Nanobody variants against an archaeal polyhydroxyalkanoate synthesis regulator

The target, an archaeal polyhydroxyalkanoate synthesis regulator: MKETIKRSLLVGIGLAAVTKPKVEKVLREFQKAGLIGTAQARDILSTVLREAKRQQKAVERHLRSRAEPWKRKADALAKKLEARGRAEVKKATRRMEREVR

The starting nanobody, numbered sequentially along the chain: QVQLQESGGGLVQAGGSLRLSCAASGSSISNDILGWYRQAPGKEREFVATIFSDGSTNYADSVKGRFTISRDNAKNTVYLQMNSLKPEDTAVYYCAVIEVDRPIIKPFARYWGQGTQVTVSS

Computed backbone of the complex, before any changes:
């Protein structure tokens, strides 16, 4: 029983379909029915919450890794535009200096 | 379709013993999860003991060491041996067949007995 409940809740966490309050509610229902004991419920809860945190960190790392190339590309473009702007200002300045002479 | 019939309740002095029986008819219960639950006046029904098809058991903390659930598959019957009875054990005792609903993972009682009164006097 304990392993069946644990497996089902872990799948639900992986699908982002199960929240911590829902996990606690499910475990209380199984305890009330007498299908798991208090120690089993605590073990399931701690295991499920630990795995949920691990999955959250993995998702955050994945999103960061996909964002980093885009950030680098955006930074490189910004530097090119700044350099182009500086060059155009410098070119215009030299033109003006020739015309005042 | 399963029908459950409890028997063995009654009036007993504190410290005494009773053996409850729950006979099932209609279908075999040998592969089912079976449980005993009780309801005292003014209280919610509460878990007492369960037995799984593999023979493993769970007990409420309040009855551990005093109550023993068992089953006899040949007689299609589940039992609750209640020893060292206390006045707080006074309740209507129900047997039930418990199922786990999928995919929601929800336990529920598919069948209930009518209940048998246990009264423990000081």
């Amino acid at each position: 029983m304990k392993e069946t409940i644990k497996r089902s809740l872990l799948v639900g966490i992986g699908l982002a379909a199960v929240t911590k309050p829902k996990v606690e509610k499910v475990l209380r229902e199984f305890q009330k029915a007498g299908l798991i004991g208090t120690a089993q419920a605590r073990d399931i809860l701690s295991t499920v919450l630990r795995e949920a945190k691990r999955q959250q960190k993995a998702v955050e790392r994945h999103l960061r890794s996909r964002a980093e190339p885009w950030k680098r590309k955006a930074d490189a473009l910004a530097k090119k535009l700044e350099a182009r702007g500086r060059a155009e200002v410098k070119k215009a300045t030299r033109r003006m200096e020739r015309e005042v002479r | 379709q399963v029908q459950l019939q409890e028997s063995g309740g009654g009036l007993v002095q504190a410290g005494g013993s009773l053996r409850l029986s729950c006979a099932a008819s209609g279908s075999s219960i040998s592969n089912d999860i079976l449980g005993w639950y009780r309801q005292a006046p003014g209280k919610e029904r509460e878990f007492v003991a369960t037995i799984f098809s593999d023979g493993s058991t769970n007990y409420a903390d309040s009855v551990k060491g005093r109550f023993t659930i068992s089953r006899d598959n040949a007689k299609n019957t589940v039992y609750l041996q209640m020893n060292s009875l206390k006045p707080e054990d006074t309740a209507v005792y129900y047997c039930a067949v418990i199922e786990v609903d999928r995919p929601i993972i929800k336990p529920f009682a598919r069948y209930w007995g009518q209940g048998t009164q246990v009264t423990v006097s000081s």

All structures and binding outcomes here were predicted by computation, and none was measured.

The first variant combined Phe52→Tyr and Asn58→Ile in CDR2 with Ile105→Tyr and Lys106→Asp in CDR3. Phe52 had packed on the target's Met1 and Leu35, and Asn58 had hydrogen-bonded to the target backbone at Gly34 and Leu35. Ile105 had rested on target Ser8 and Phe30, while Lys106 made only faint contact. Predicted affinity was much lower, and the starting nanobody remained the working design. No reliable pose emerged, although isoleucine clearly could not supply asparagine's side-chain hydrogen bonds.

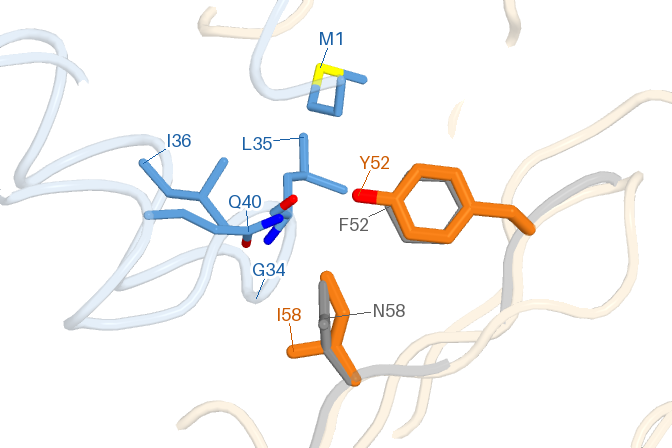
Asn58→Ile and Phe52→Tyr overlaid on the earlier pose near target Met1, Gly34 and Leu35, with old side chains gray, new ones orange and target residues blue. Dashes in these pictures mark polar contacts in a single prediction; a bond that most other predictions lack is treated as absent in the text.

Pro107→Thr replaced a CDR3 ring nestled against the target's Glu29, Phe30, Ala33 and Leu35. The swap was predicted to weaken binding and was dropped. The binder could not be placed with confidence; proline may both fill this site and hold the loop in shape.

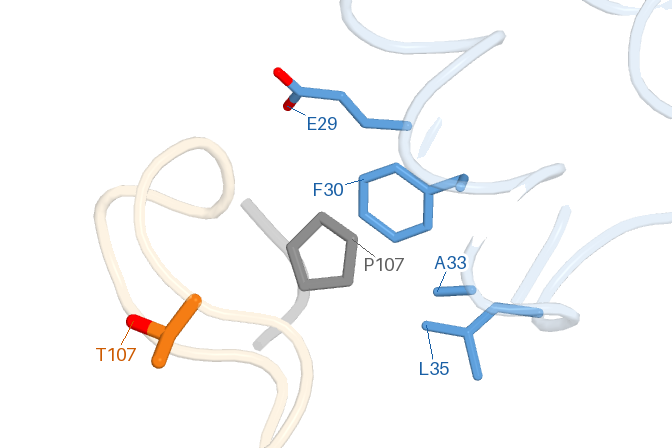
Pro107→Thr overlaid on the earlier pose beside target Glu29, Phe30, Ala33 and Leu35.

Arg102→Leu and Ile105→Val came next, both in CDR3. Arg102 had no consistent partner, and Ile105 lay on target Ser8 and Phe30. The pair was predicted to be tolerated, with essentially no change, and was not kept. Leu102 only grazed the target, while Val105 touched its Ser8, Leu9, Val26 and Phe30, apparently an adequate nonpolar substitute.

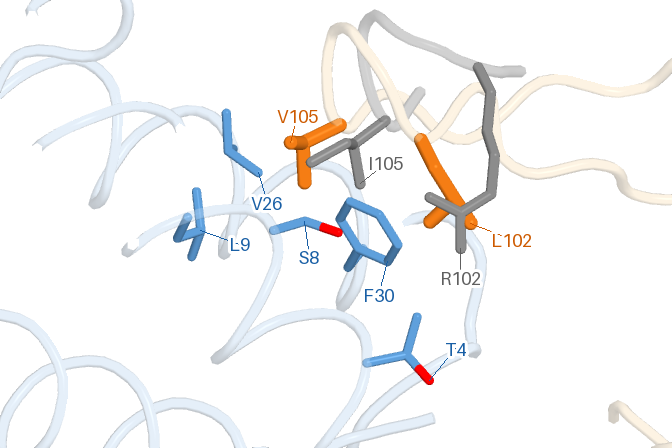
Ile105→Val and Arg102→Leu with target Thr4, Ser8, Leu9, Val26 and Phe30.

Phe52→Trp and Val100→Trp enlarged two side chains, the first lying on target Met1 and Leu35, the second, in CDR3, on target Phe30. Predicted affinity was higher, and this became the working design. Trp52 added packing on the target's Ile5 and a hydrogen bond to its Leu35 backbone. Trp100 spread across target Thr4, Ser8, Phe30 and Leu35 and hydrogen-bonded to Ser8. Tryptophan offers a broad nonpolar face with a hydrogen-bond donor, which probably suited both sites, though the binder's Asn58 lost its bond to target Gly34.

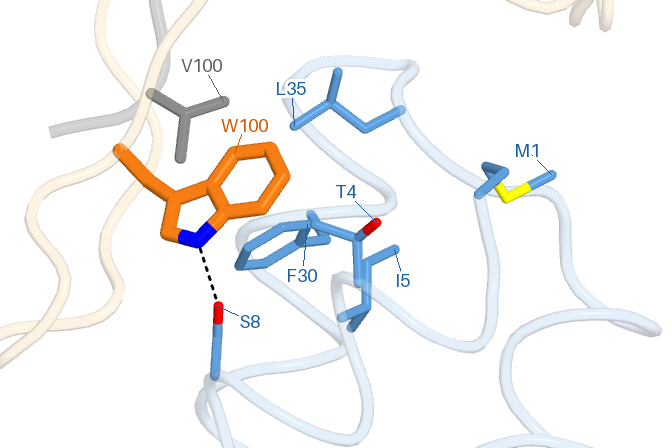
Val100→Trp among target Thr4, Ser8, Phe30 and Leu35.

Ile105→Leu moved the branch point of a side chain that now touched target Ser8, Leu9, Gly12, Val26 and Phe30. This was expected to enhance affinity and was carried forward. Leu105 exchanged the target's Phe30 for Ile13 and kept the other partners. Branching farther from the backbone may fit this largely hydrophobic patch more comfortably.

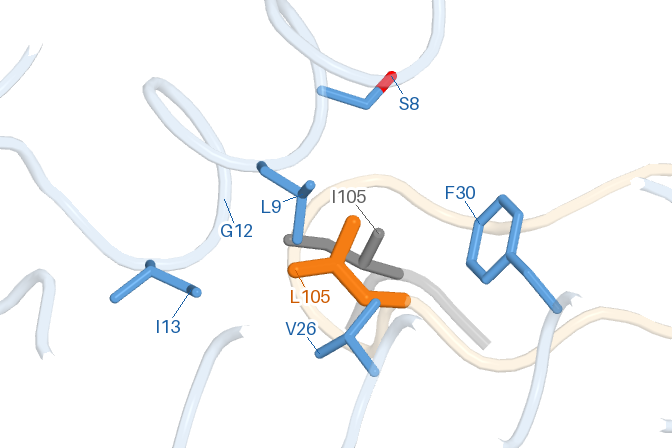
Ile105→Leu among target Ser8, Leu9, Gly12, Ile13, Val26 and Phe30.

The next variant carried Thr50→Pro and Ser56→Gly in CDR2, plus Trp100→Tyr and Arg102→Lys. Thr50 had hydrogen-bonded to the target's Gly34 backbone, Trp100 had spanned target Thr4, Ser8, Phe30 and Leu35, and the other two had only brushed the surface. The set was predicted to destabilize the complex and was discarded. Pro50 lacked the hydrogen bond, and Tyr100 kept its bond to target Ser8 but lost Thr4 and Leu35. Despite new contacts elsewhere, either loss could have contributed.

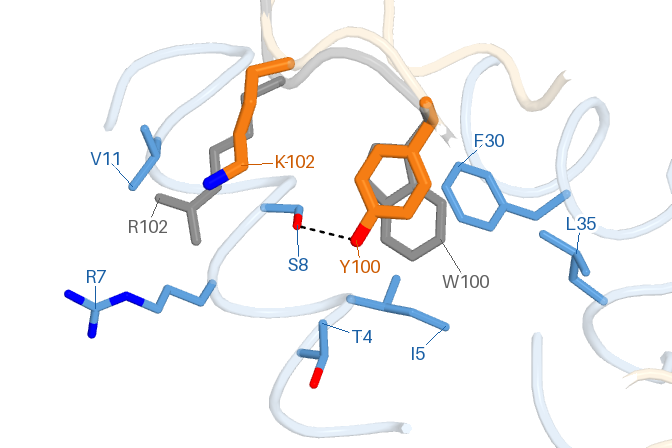
Trp100→Tyr and Arg102→Lys near target Thr4, Ser8, Val11, Phe30 and Leu35.

Trp52→Phe was paired with Arg102→Lys. Trp52 had covered target Met1, Thr4, Ile5 and Leu35 and bonded to the Leu35 backbone, whereas Arg102 skimmed the helix around target Ser8. Predicted affinity was lower, so the working design stood. Phe52 lost that bond and target Thr4, and the binder's Asp54 and Asn58 each lost a backbone bond too, suggesting that CDR2 sat less snugly.

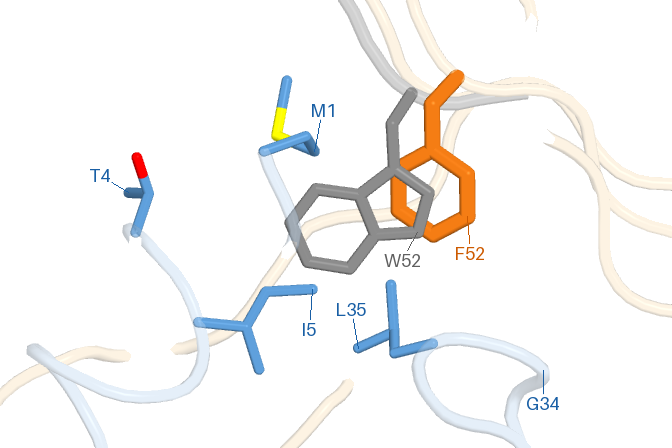
Trp52→Phe beside target Met1, Thr4, Ile5 and Leu35.

Asp54→Phe, Asn58→Arg, Arg102→His and Leu105→Val were made together. In CDR2, Asp54 had bonded to the target backbone at Met1, and Asn58 at Leu35 and Gly37. Arg102 had been peripheral, and Leu105 had filled the patch around target Leu9. The variant was expected to reduce affinity sharply and was set aside. Phe54 found no stable partner, and Arg58 bonded to target Gln40 instead of the backbone. His102 and Val105 still packed on the target, so the missing backbone bonds are a plausible cause.

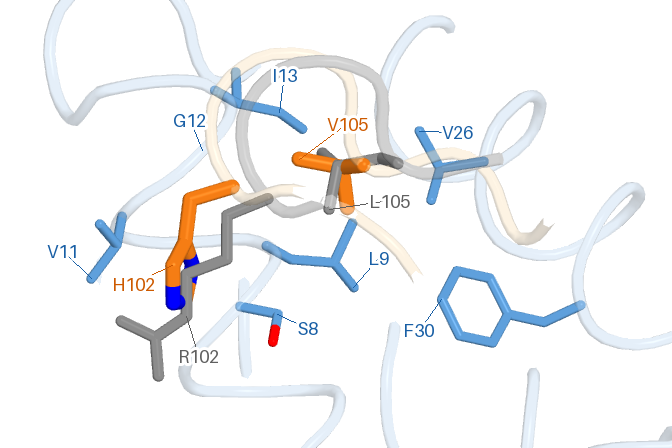
Leu105→Val and Arg102→His near target Ser8, Leu9, Gly12, Val26 and Phe30.

Another variant joined Asp54→Tyr, Asn58→Thr, Arg102→Val and Pro107→Leu. It replaced the same two backbone-binding residues, the lightly engaged arginine and the proline beside target Phe30. The combination was predicted to be very damaging and was not kept. Without a trustworthy pose the cause is uncertain, though replacing Pro107 alone had already been unfavorable.

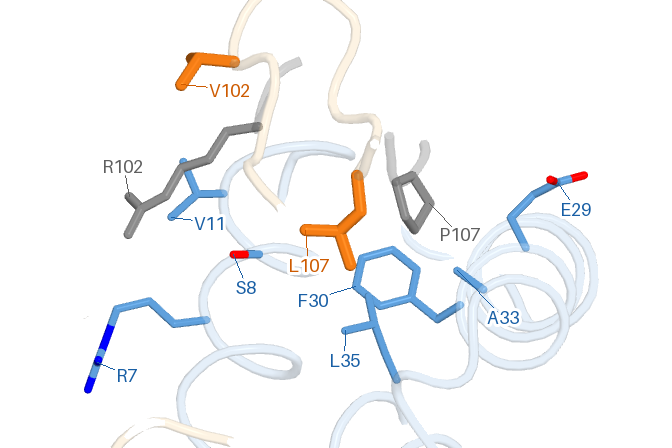
Pro107→Leu and Arg102→Val overlaid on the earlier pose near target Ser8, Val11, Phe30 and Leu35.

Ile33→Pro in CDR1 was combined with Asp54→Glu, Ser56→Thr and Arg102→Leu. Ile33 had packed on target Leu35, Asp54 had bonded to the target's Met1 backbone, Ser56 had grazed that methionine, and Arg102 had brushed target Arg7, Ser8, Val11 and Gly12. These swaps were predicted to strengthen binding, and all entered the working design. Pro33 kept its contact, Glu54 kept the bond, and both Glu54 and Thr56 packed on target Met1. Leu102 settled on target Ser8 and Val11, and the binder's Lys106 now lay against target Glu29. Extra packing at the rim may explain the gain, but no single swap can be credited.

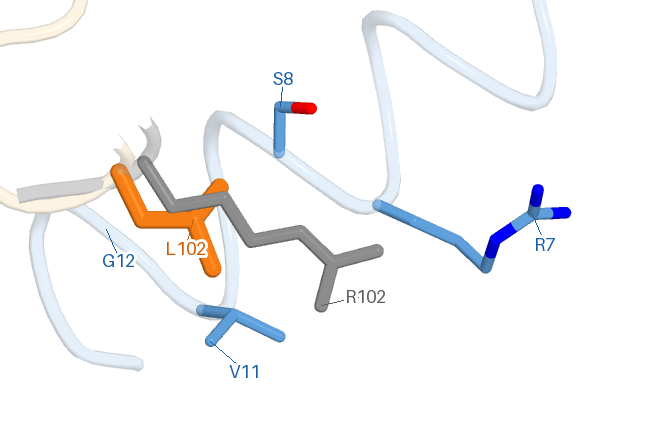
Arg102→Leu beside target Arg7, Ser8, Val11 and Gly12.

Trp52→Phe was then made alone, at the residue spanning target Met1, Thr4, Ile5 and Leu35. Predicted affinity fell, and tryptophan stayed. Phe52 retained only target Met1 and Leu35 and made no backbone bond, while the binder's Pro33 lost touch with target Leu35. This isolated position 52, where tryptophan's larger ring and its NH both probably help.

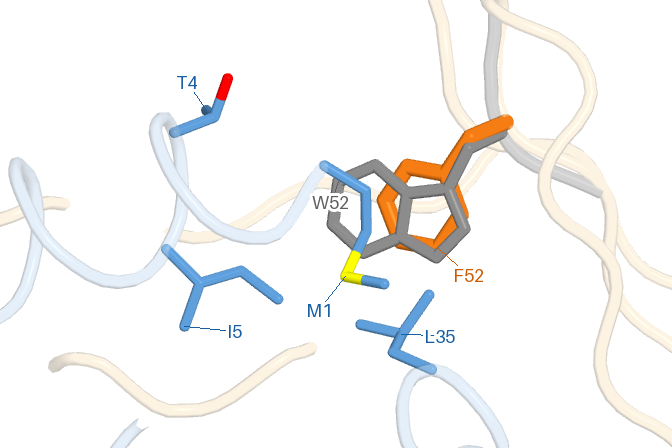
Trp52→Phe with target Met1, Thr4, Ile5 and Leu35.

Leu102→Glu and Lys106→Pro altered residues resting on target Ser8 and Val11, and on target Glu29, respectively. The pair was predicted to destabilize the complex greatly and was dropped. Glu102 still touched target Val11 and Pro106 still touched target Glu29, so contacts explain little. Proline may have strained the loop, or losing a positive charge near that glutamate may have mattered.

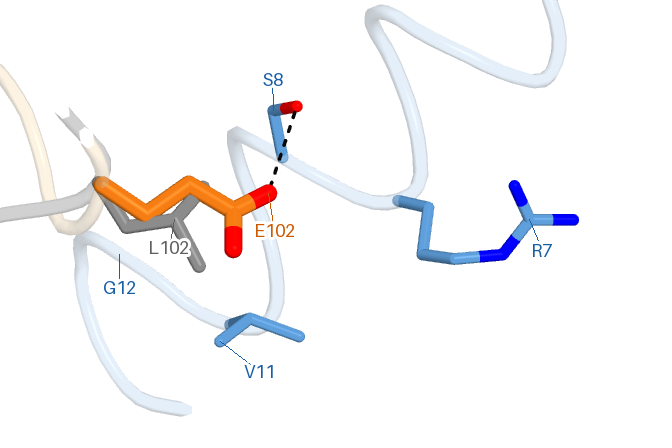
Leu102→Glu near target Arg7, Ser8, Val11 and Gly12.

Asn58→Leu came with Lys106→His. Asn58 had bonded to the target backbone at Leu35 and Gly37 and packed on Ile36; Lys106 had lain on target Glu29. Predicted affinity dropped steeply, and neither swap was kept. No dependable pose was found. Leucine resembles asparagine in size but its side chain cannot hydrogen-bond, and histidine is mostly uncharged, so either could be responsible.

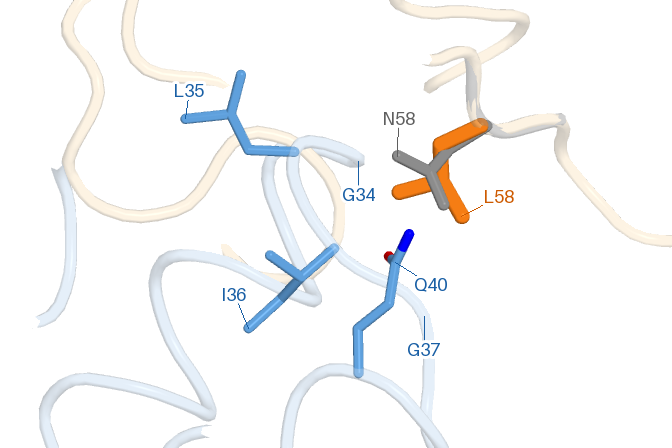
Asn58→Leu overlaid on the earlier pose beside target Leu35, Ile36 and Gly37.

Leu105→Asp put a charge where leucine had packed on target Ser8, Leu9, Gly12 and Val26. The swap was expected to reduce affinity and was discarded. Asp105 made only glancing contact with target Val26 and Glu29, and the binder's Pro33 and Trp100 lost target Leu35. A carboxylate is costly to bury, which probably kept it out of this greasy patch.

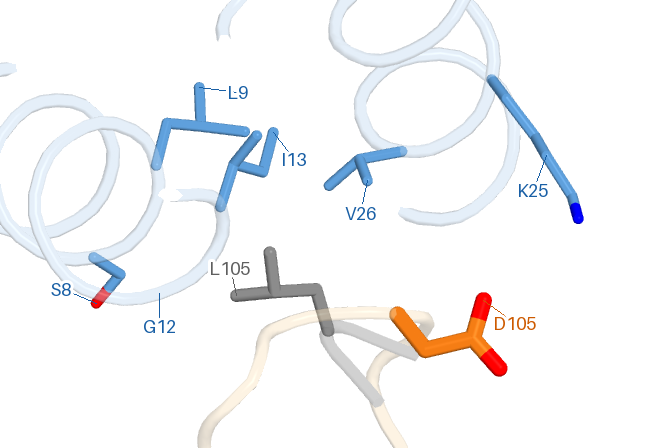
Leu105→Asp near target Ser8, Leu9, Gly12 and Val26.

Thr56→Lys, Asn58→Arg, Leu102→Phe and Leu105→Phe each introduced a larger side chain. Thr56 had touched target Met1, Asn58 had held the target backbone, and both leucines had lain along the helix bearing target Ser8. Binding was predicted to weaken greatly, leaving the working design unchanged. All four new residues packed on the target, but Arg58 made no backbone bonds and the binder's Trp100 lost its packing on target Ser8. Added bulk apparently did not compensate.

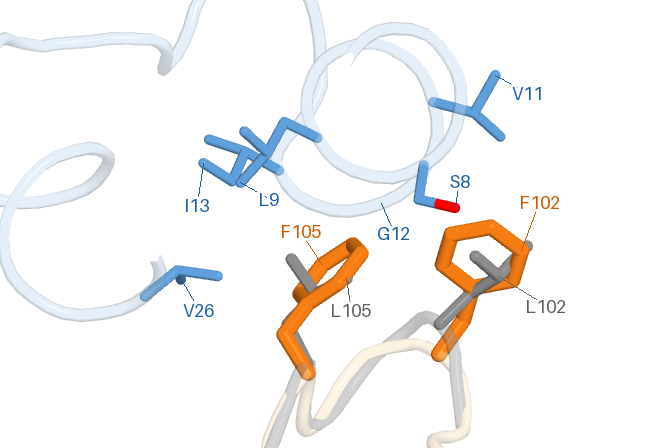
Leu105→Phe and Leu102→Phe near target Ser8, Leu9, Val11, Gly12 and Val26.

Leu102→Ser shrank the side chain lying on target Ser8 and Val11. Predicted affinity was about the same, and leucine was retained. Ser102 merely skimmed target Val11 and Gly12, suggesting that leucine's packing here contributed little.

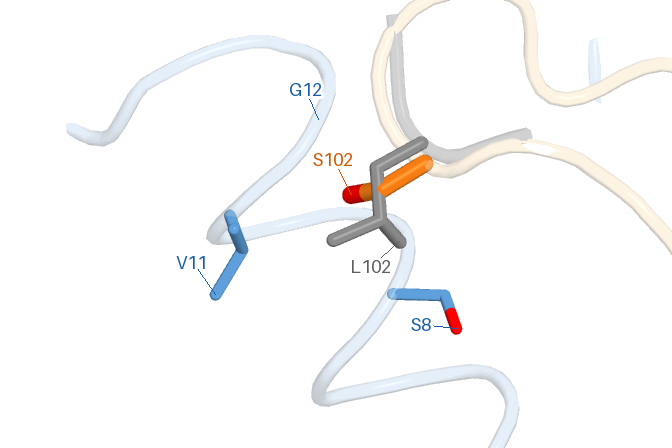
Leu102→Ser beside target Ser8, Val11 and Gly12.

Thr50→His replaced the residue that packed on target Gly34 and bonded to its backbone. This was predicted to be damaging and was not kept. His50 touched target Gly34 and Leu35 but made no hydrogen bond, so a small, well-placed hydroxyl seems worth more here than added surface.

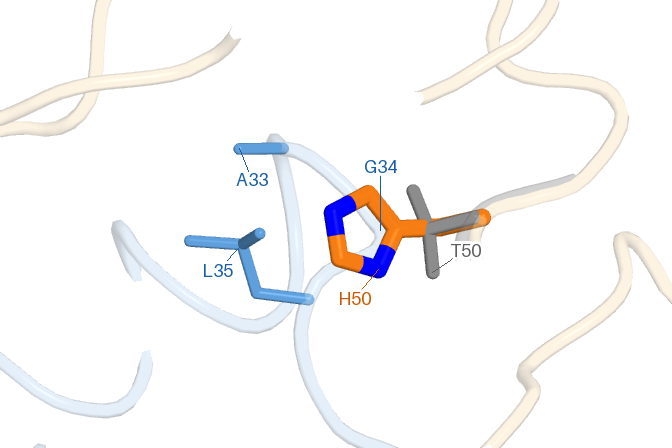
Thr50→His beside target Ala33, Gly34 and Leu35.

Glu54→Leu and Asn58→Ser changed the residues bonded to the target backbone at Met1 and at Leu35 and Gly37, respectively. The pair was expected to reduce affinity severely and was dropped. The pose was too uncertain to interpret, but leucine has no polar group and serine may be too short to replace asparagine.

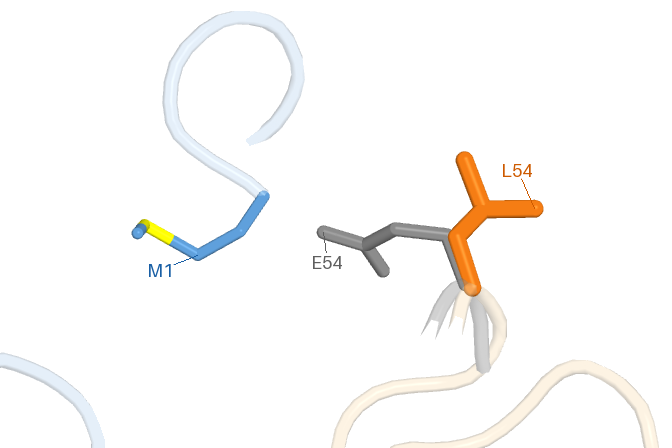
Glu54→Leu overlaid on the earlier pose beside target Met1.

Glu54→Pro, Asn58→Lys, Pro103→Gln and Leu105→Thr altered those same backbone partners, a CDR3 proline that grazed target Gly12, and the leucine on target Leu9 and Val26. Predicted affinity was far lower, and the working design stood. No convincing pose emerged, and lost hydrogen bonds could not be separated from poorer packing or altered loop shape.

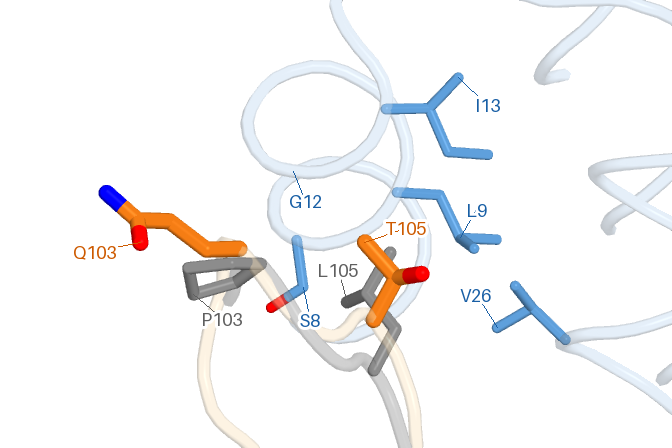
Leu105→Thr and Pro103→Gln near target Ser8, Leu9, Gly12, Ile13 and Val26.

The best design overall carried Ile33→Pro, Phe52→Trp, Asp54→Glu, Ser56→Thr, Val100→Trp, Arg102→Leu and Ile105→Leu. Its predicted affinity was far higher than at the start, although its interface was modelled with only moderate confidence.

Its sequence: QVQLQESGGGLVQAGGSLRLSCAASGSSISNDPLGWYRQAPGKEREFVATIWSEGTTNYADSVKGRFTISRDNAKNTVYLQMNSLKPEDTAVYYCAVIEWDLPILKPFARYWGQGTQVTVSS

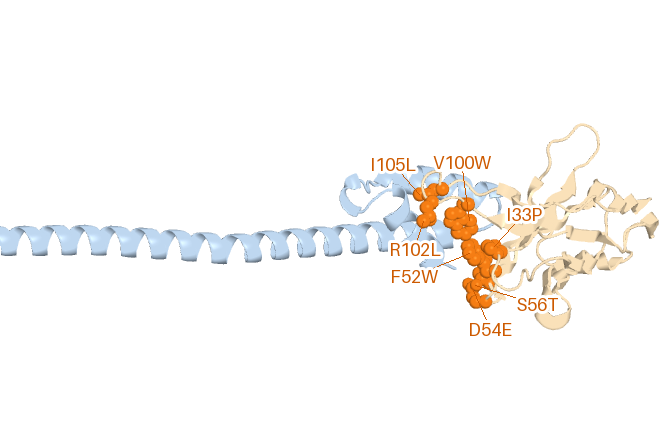
The whole final complex, with the target pale blue, the binder pale orange and side chains that differ from the start as orange spheres.

The predictions favor a binder that covers the target's nonpolar helical surface around Leu9, Val26 and Phe30 while hydrogen-bonding to the exposed backbone from Ala33 to Gly37. On the binder, the packing calls for tryptophan at 52, leucine at 105 and proline at 107. Tryptophan at 100 also looks suitable, though it was never tested alone. The hydrogen bonds call for compact polar residues at Thr50 and Asn58, supported by framework Tyr37, with an acidic residue at 54 reaching the target's Met1 backbone. Position 102 appears forgiving, accepting serine about as well as leucine.

The predictions argue against shrinking Trp52, putting an acid at 105, or trading Thr50's hydroxyl for bulk. Asn58 and Lys106 are also best left alone: every variant that changed either was predicted to bind far more weakly, although each carried other swaps as well.